Side-chain replacements in a minibinder against bacterial beta-hydroxyacyl-ACP dehydratase

The target was a bacterial beta-hydroxyacyl-ACP dehydratase, with the sequence: MRFFLVDRILELEPPKRIVGVKNLSLAEEYLADHFPAYPVLPGVMMLEALVQTAAWLVRASTDFQKGLILLREARNVRYGSFVRPGGQLQMDVSAIEIGEAETRFKAVGRCEGQVAVQAKLTLEHLNVADEDANRADVDAALGPFWRERFQLVGGPQALGARPRTTTEHPSF

The starting minibinder had the sequence: MSIEEQVEEIAEEIRRLFGERNVALKFRIYRLPDGELDVRAARDAEEIDSMVAEEVSDPEPLAEVTIERRR

A model of the two together, with the target as the first chain:
């Protein structure tokens, strides 16, 4: 993966919802090409931020037991307002339909309350050993790798910061 | 920016970002009846066409980008 776009996980409610953020800096190399006089976060990078946010929801929901999480399908990808350097894209991703090998999502990215990107996504989740039984060692390495990164982006804290509703948990 | 320029920019961004991935994907860019652009992706054109047929009138795509899986 060339770009890690989720800077922090703010909310995480497995298996259903995740909120993460991407901060945009002038130092990011791809802004030199898009656009030199008016740098803005490219639309496809916003789509990738939604995909990576959805992947964190899958990782947390499967207890990191799926080594590979791949974009399978995207539809209704639409771009809205621009995100400029100093801005923050907030990714809000909800699972619609959860399967053993894939999950469908509704995803929205907002900056300053305005929609910058939206999409419906399907991510495939599998292990390398599913395609090559001799490569189970890769799956064994990927779990610890993603657990370490989950710590860096505040994943455990987001799980522990479960929001309370005004009505409290009536099922308790 | 003209519609053709917007479409080419999106296509170039797709090639740049996803062209380095080891996953097969096909992207198509459509113009919707309301004039906005809509991007779709799946493993092949038949799957993309099935999405369009199910959700909107089936307009012709403005562009297509194919990302091949490397082995």
């Amino acid at each position: 993966m060339r770009f890690f776009l989720v800077d922090r996980i703010l909310e995480l409610e497995p298996p259903k919802r995740i909120v993460g953020v991407k901060n945009l800096s002038l130092a990011e190399e791809y802004l030199a090409d898009h656009f030199p006089a008016y740098p803005v976060l490219p639309g496809v990078m916003m789509l990738e931020a939604l995909v990576q946010t959805a992947a964190w929801l899958v990782r947390a929901s499967t207890d990191f037991q799926k080594g590979l999480i791949l974009l399978r399908e995207a539809r209704n990808v639409r771009y809205g307002s621009f995100v400029r350097p100093g801005g923050q894209l907030q990714m809000d991703v909800s699972a619609i339909e959860i399967g053993e090998a894939e999950t469908r999502f509704k995803a929205v990215g907002r900056c300053e309350g305005q929609v910058a990107v939206q999409a419906k996504l399907t991510l495939e989740h599998l292990n390398v050993a599913d395609e090559d039984a001799n490569r189970a060692d890769v799956d064994a390495a990927l779990g610890p790798f993603w657990r370490e990164r989950f710590q860096l982006v505040g994943g455990p804290q987001a799980l522990g910061a479960r929001p309370r509703t005004t009505t409290e948990h009536p099922s308790f | 920016m003209s519609i053709e320029e917007q479409v080419e920019e999106i296509a170039e961004e797709i090639r740049r970002l996803f062209g380095e991935r080891n996953v097969a994907l096909k992207f198509r860019i459509y113009r919707l009846p309301d004039g906005e652009l809509d991007v779709r992706a799946a493993r092949d054109a038949e799957e993309i066409d099935s999405m369009v047929a199910e959700e909107v009138s089936d307009p012709e795509p403005l562009a297509e980008v194919t990302i091949e899986r490397r082995r």

All structures and effects on binding were predicted by computer, and none was measured.

Round 1. The starting binder received two replacements, glutamate 13 to asparagine in its first helix and alanine 42 to aspartate in its second strand. Glu13 had rested against target Pro42 and Val44, hydrogen bonding to the latter's backbone, while Ala42 had grazed target Arg72 and Glu73. The prediction was a large reduction in binding, and the starting design remained the running best. The variant could not be placed reliably on the target. Either the shorter reach of asparagine or a new charge near target Glu73 may have been responsible.

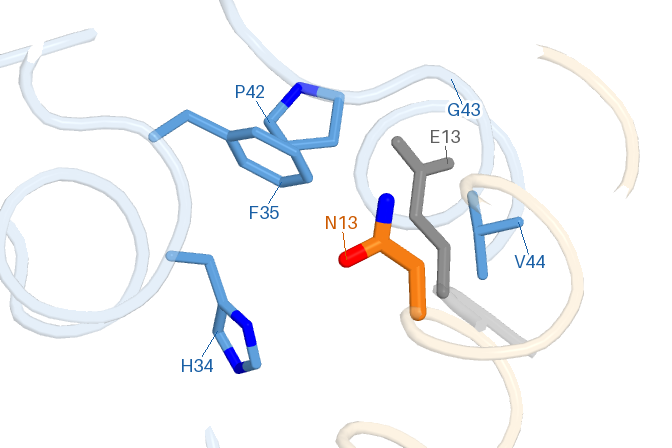
Binder glutamate 13 to asparagine near target His34, Pro42 and Val44, with the old side chain in gray, the new one in orange and target residues in blue. Here and below, any dashes link polar atoms that lie close in one sampled model; the text goes by what most predictions agree on, which may be fewer bonds.

Round 2. The replacement was valine 39 to isoleucine in the binder's second strand, where valine had contacted target Val77 and shared a backbone hydrogen bond with it. Binding was expected to be stronger than the running best's, and the replacement was carried forward. Ile39 preserved both interactions and also reached target Tyr79, while binder Val23 gained contact with target Leu70. The extra carbon probably extended the hydrophobic contact while retaining the branched shape that suits a strand.

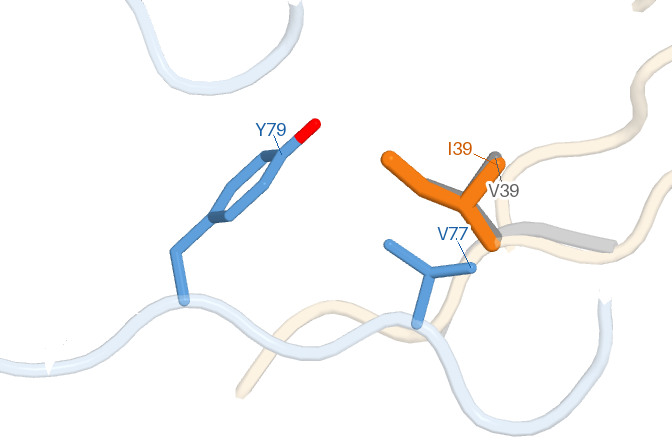
Binder valine 39 to isoleucine, beside target Val77 and Tyr79.

Round 3. In the binder's second helix, glutamate 47 to tyrosine altered a residue that had formed a salt bridge with target Arg72. Against the running best, the variant lost heavily on predicted affinity and was discarded. No dependable model of the complex emerged. A neutral aromatic ring cannot reproduce an ion pair, so the result suggested that the charge mattered, although added bulk may also have contributed.

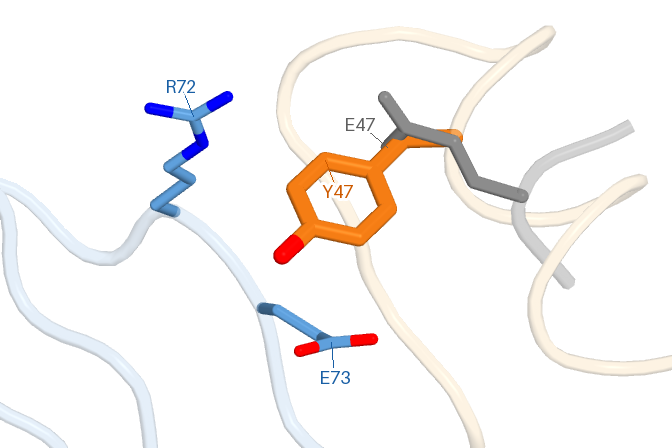
Binder glutamate 47 to tyrosine, with target Arg72 and Glu73.

Round 4. This round modeled glutamate 55 to aspartate, shortening a side chain in the binder's second helix that had hydrogen bonded to target Asn76. It appeared to leave predicted binding about the same and was not retained. Asp55 made the same hydrogen bond, which suggested that either length of acidic side chain could serve.

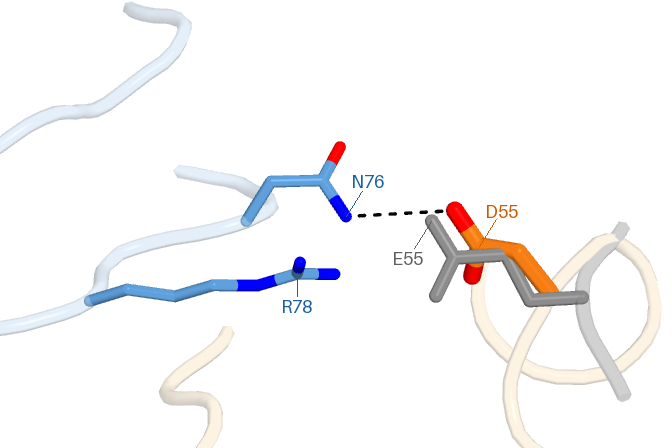
Binder glutamate 55 to aspartate, near target Asn76 and Arg78.

Round 5. Arginine 40 to methionine in the binder's second strand was combined with methionine 51 to alanine in its second helix. Arg40 had lain against target Arg75, close to the positive charges of both that residue and target Arg78, and Met51 had touched target Glu73 and Arg75. The pair was predicted to reduce binding sharply and was dropped. Both new residues still met target Arg75, and binder Asp38 gained a hydrogen bond to the backbone of target Val77, but Ala51 fell short of Glu73. Any relief of charge repulsion was apparently outweighed, though the cost could not be assigned to either replacement.

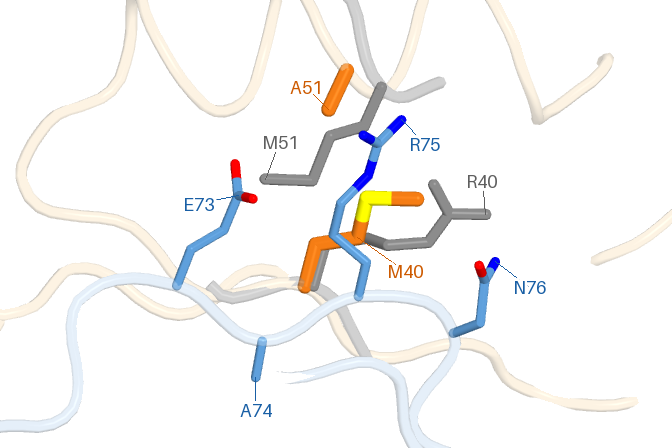
Binder arginine 40 to methionine and methionine 51 to alanine, with target Glu73, Arg75 and Asn76.

Round 6. Leucine 17 to valine trimmed a residue in the binder's first helix that had nestled against target Val44, Met45 and Glu48. Binding was expected to be on par with that of the running best, which kept its leucine. Val17 reached the same partners. Elsewhere, among other shifts, binder Phe18 gained contact with target Leu47 and binder Asp38 lost its salt bridge to target Arg78. The patch seemed to accept either aliphatic side chain.

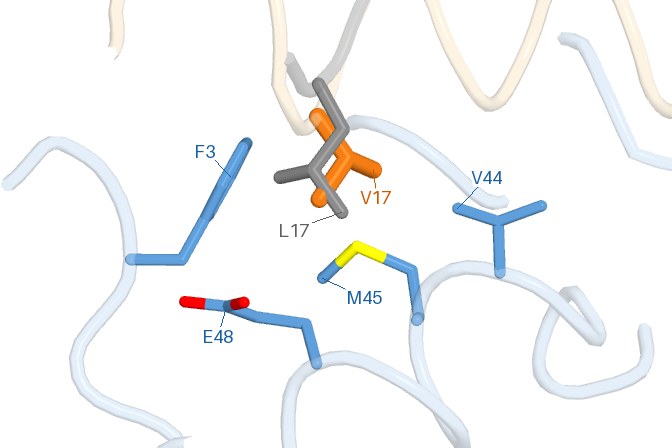
Binder leucine 17 to valine, among target Phe3, Val44, Met45 and Glu48.

Round 7. The binder's second strand received glutamate 36 to methionine and alanine 41 to leucine. Glu36 had only brushed target Tyr79, whereas Ala41 had paired its backbone with that of target Ala74. The variant fell far behind the running best on computed affinity and was set aside. Met36 remained peripheral, and Leu41 kept the backbone bond while pressing against target Leu71, Glu73 and Ala74. However, binder Ile10, Leu25 and Arg40 lost contact with target Tyr79, Leu71 and Arg75, respectively. The larger leucine may have disturbed the surrounding fit, although it was not tested alone.

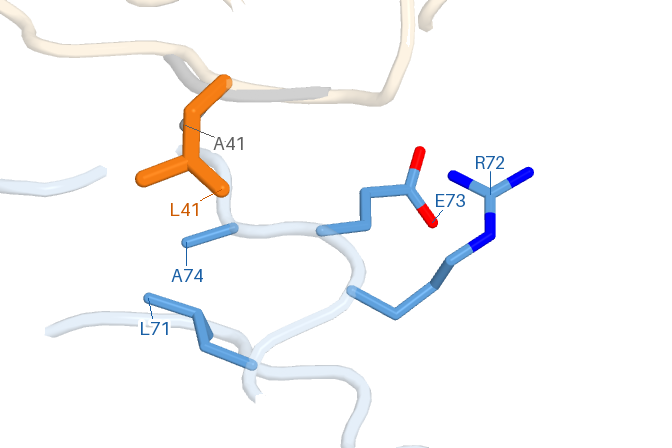
Binder alanine 41 to leucine, alongside target Leu71, Glu73 and Ala74.

Round 8. Aspartate 38 to tyrosine and isoleucine 39 to tyrosine were modeled together in the same binder strand. Asp38 had formed a salt bridge with target Arg78, and Ile39 had bonded to the backbone of target Val77 while touching Val77 and Tyr79. The pair appeared to impair predicted binding severely and was rejected. The position of the variant on the target was uncertain. Plausibly, the ion pair was missed or the two large rings obstructed strand pairing.

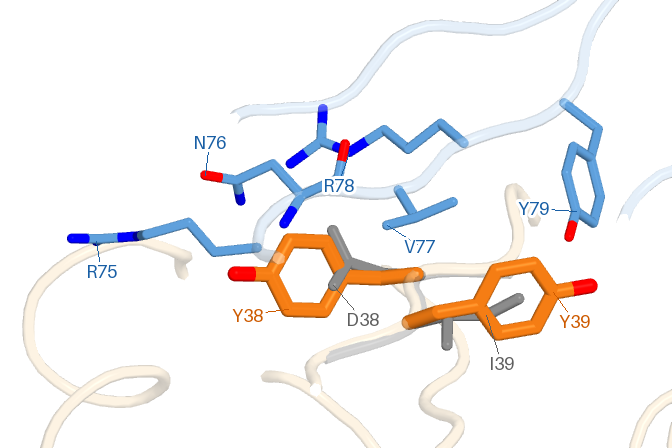
Binder aspartate 38 to tyrosine and isoleucine 39 to tyrosine, superposed on the earlier design's pose beside target Val77, Arg78 and Tyr79.

Round 9. Arginine 16 to glutamine in the binder's first helix accompanied leucine 32 to phenylalanine in its first strand. Arg16 had lacked a consistent target partner, and Leu32 had leaned on target Arg78. The prediction was enhanced binding, and both replacements entered the running best. Gln16 likewise had no regular partner, and Phe32 only skimmed Arg78. Binder Asp38 gained contact with target Asn76, while binder Ile14 drew back from target Val44. These contacts did not explain the gain, though less positive charge may have suited this arginine-rich target surface.

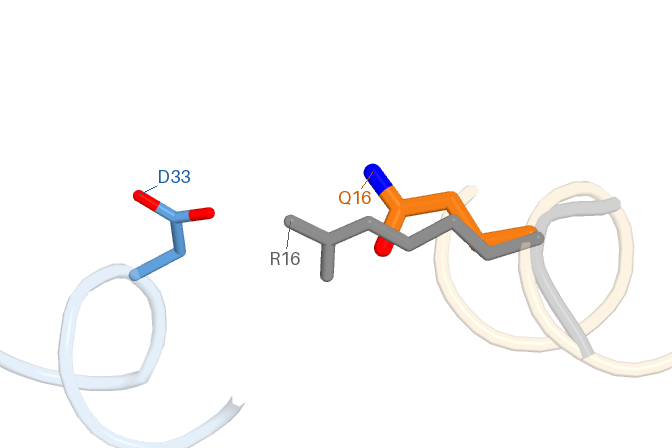
Binder arginine 16 to glutamine, shown with target Asp33.

Round 10. The binder's replacements were arginine 21 to leucine in the first helix and phenylalanine 32 to arginine in the first strand. Arg21 had formed a salt bridge with target Glu48, and Phe32 had made marginal contact with target Arg78. Binding was expected to be much weaker than the running best's, so neither was kept. With no trustworthy arrangement of the complex, the removal of an ion pair and the placing of a positive charge near Arg78 both remained possible causes.

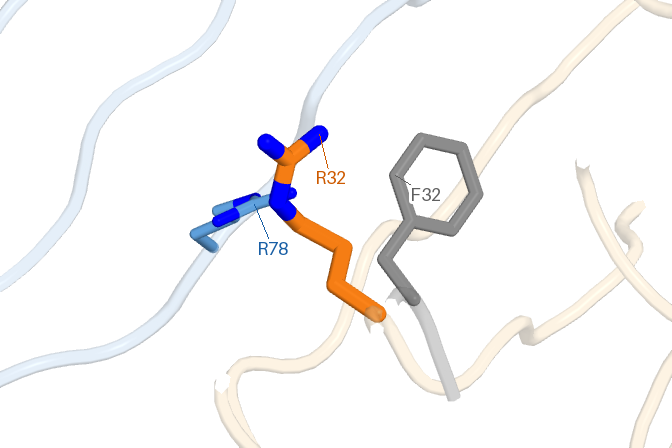
Binder phenylalanine 32 to arginine, superposed on the earlier design's pose near target Arg78.

Round 11. Glutamate 9 to lysine in the binder's first helix was paired with arginine 43 to tyrosine in a loop. Glu9 had contacted target His34 and Phe35, while Arg43 had lain against the like-charged target Arg72 and formed a salt bridge with target Glu124. The variant lost to the running best on predicted affinity and was not adopted. Lys9 retained only Phe35, and Tyr43 stayed against Arg72 but exchanged the salt bridge for a hydrogen bond. Binder Leu17 also lost contact with target Phe3 and Glu48. Poorer complementarity at either site could have accounted for the decline.

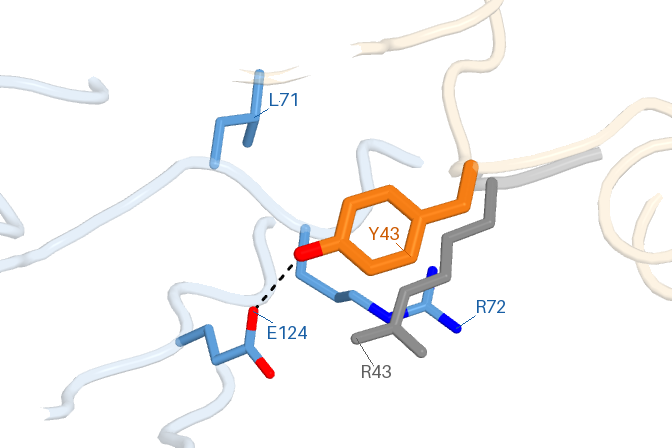
Binder arginine 43 to tyrosine, with target Leu71, Arg72 and Glu124.

Round 12. This round modeled arginine 21 to isoleucine and methionine 51 to alanine, in the binder's first and second helices. Arg21 had paired with target Glu48, and Met51 had spanned target Glu73 and Arg75. Predicted binding appeared essentially unaffected, and the running best stood. Ile21 scarcely reached Glu48, Ala51 touched only Arg75, and binder Glu54 lost its salt bridge to that arginine. The contacts did not reveal why these losses were tolerated.

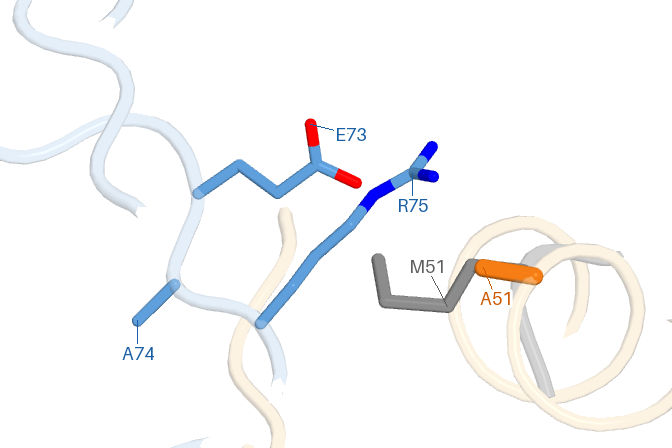
Binder methionine 51 to alanine, near target Glu73, Ala74 and Arg75.

Round 13. The binder's first helix received glutamate 9 to tyrosine and isoleucine 14 to valine. Glu9 had rested on target His34 and Phe35, and Ile14 had lightly touched target Val44. A large reduction in binding was predicted, and the variant was discarded. Tyr9 lay against target Asp33 and His34, and Val14 against Val44, but binder Phe18 and Ile10 lost contact with target Val44 and Tyr79, respectively. The helix may have settled less favorably in response to either replacement.

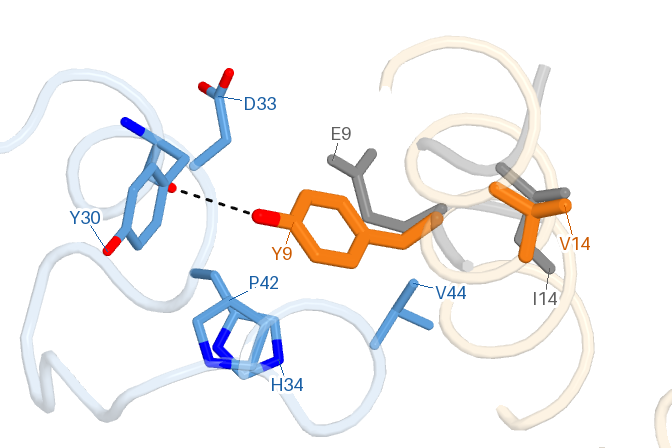
Binder glutamate 9 to tyrosine and isoleucine 14 to valine near target Asp33, His34 and Val44, with the old binder superposed on the new pose.

Round 14. Isoleucine 10 to glutamate in the binder's first helix was combined with glutamate 55 to aspartate in its second. Ile10 had contacted target Tyr79, and Glu55 had hydrogen bonded to target Asn76. Binding was expected to be stronger than the running best's, and both replacements were carried forward. Glu10 stayed against Tyr79 and added a hydrogen bond to it, while Asp55 kept the bond to Asn76 and binder Asp38 lost contact with that asparagine. Since Asp55 alone had made little difference in round 4, Glu10 was the likelier contributor, perhaps because a carboxylate can accept a hydrogen bond from a tyrosine hydroxyl.

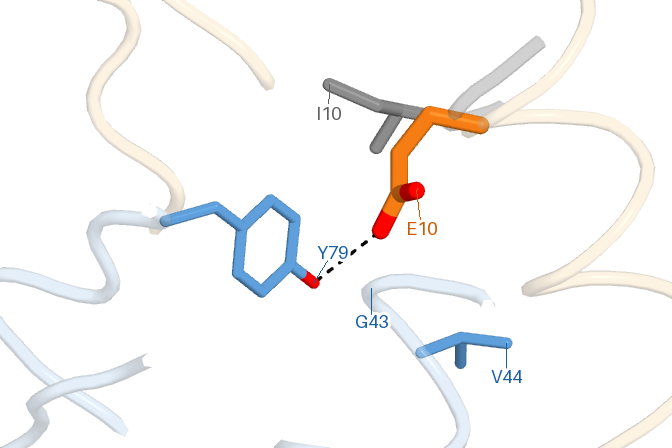
Binder isoleucine 10 to glutamate, with target Gly43, Val44 and Tyr79.

Round 15. Arginine 21 to isoleucine was made alone, at the binder position that had supplied the salt bridge to target Glu48. Against the running best, the variant lost by a wide margin on predicted affinity, and arginine was retained. Ile21 found no lasting partner, and binder Arg69 lost its salt bridge to target Glu131, although binder Phe18 gained contact with target Leu47. The missing ion pairs probably contributed. Because the same replacement had been tolerated alongside Ala51 in round 12, however, its cost seemed to depend on the rest of the sequence.

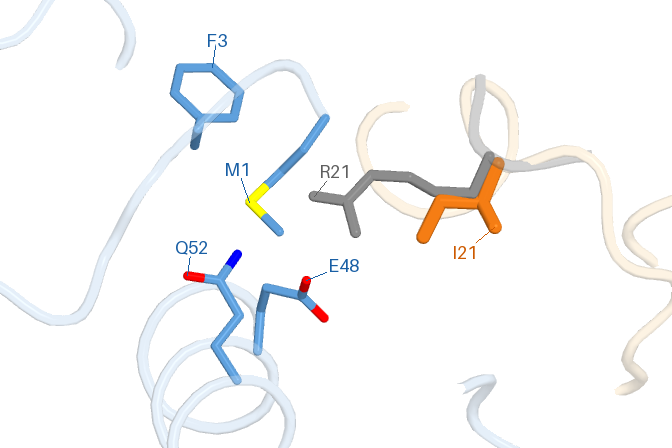
Binder arginine 21 to isoleucine, near target Phe3, Glu48 and Gln52.

Round 16. Glutamate 20 to isoleucine in the binder's first helix was modeled with arginine 40 to methionine in its second strand. Glu20 had formed a salt bridge with target Arg2, and Arg40 had lain against target Asn76 and the like-charged Arg75. The pair appeared to impair predicted binding greatly and was not kept. Ile20 merely grazed target Met1, while Met40 preserved both contacts and binder Asp38 regained its hydrogen bond to target Asn76. The lost salt bridge was one plausible cause, but the similar outcome of round 5 also cast suspicion on Met40.

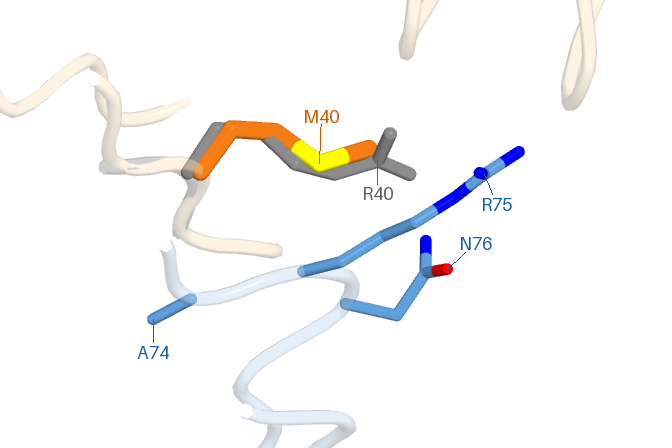
Binder arginine 40 to methionine, beside target Ala74, Arg75 and Asn76.

The best design overall carried isoleucine 10 to glutamate, arginine 16 to glutamine, leucine 32 to phenylalanine, valine 39 to isoleucine and glutamate 55 to aspartate. It was predicted to bind far better than the starting design, and its interface was modeled with confidence.

Its sequence was: MSIEEQVEEEAEEIRQLFGERNVALKFRIYRFPDGELDIRAARDAEEIDSMVAEDVSDPEPLAEVTIERRR

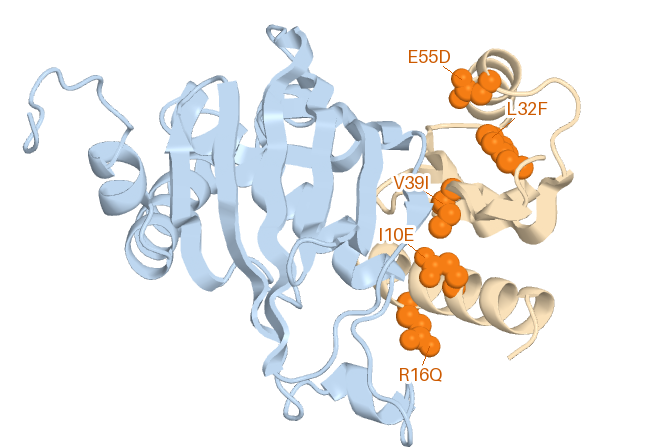
The whole final complex, with the target in pale blue, the binder in pale orange and the side chains that differ from the start as orange spheres.

Taken together, the predictions favored a binder whose second strand paired with the backbone of target Val77 and Ala74, with isoleucine at position 39 reaching target Tyr79 and a small residue at 41. In the binder's first helix, they favored hydrophobic residues at 17 and 18 against target Val44, with leucine or valine serving at 17. Glutamates suited binder positions 9 and 13, beside target His34, and position 10, where one could hydrogen bond to target Tyr79.

Around this core, the preferred design matched the target's charges. Acidic binder residues met target Arg2 from position 20, Arg78 from 34 and 38, Arg72 from 47 and Arg75 from 54, while binder arginines 21, 43 and 69 met target Glu48, Glu124 and Glu131, respectively. The predictions generally disfavored exchanging such charged residues for aliphatic or aromatic ones, most directly at binder position 47 and, depending on context, at 21. They also disfavored binders with Asn13, Asp42, Arg32, Met40, lysine or tyrosine at 9, tyrosines at 38 and 39, or leucine at 41, although each of these was examined only together with another replacement.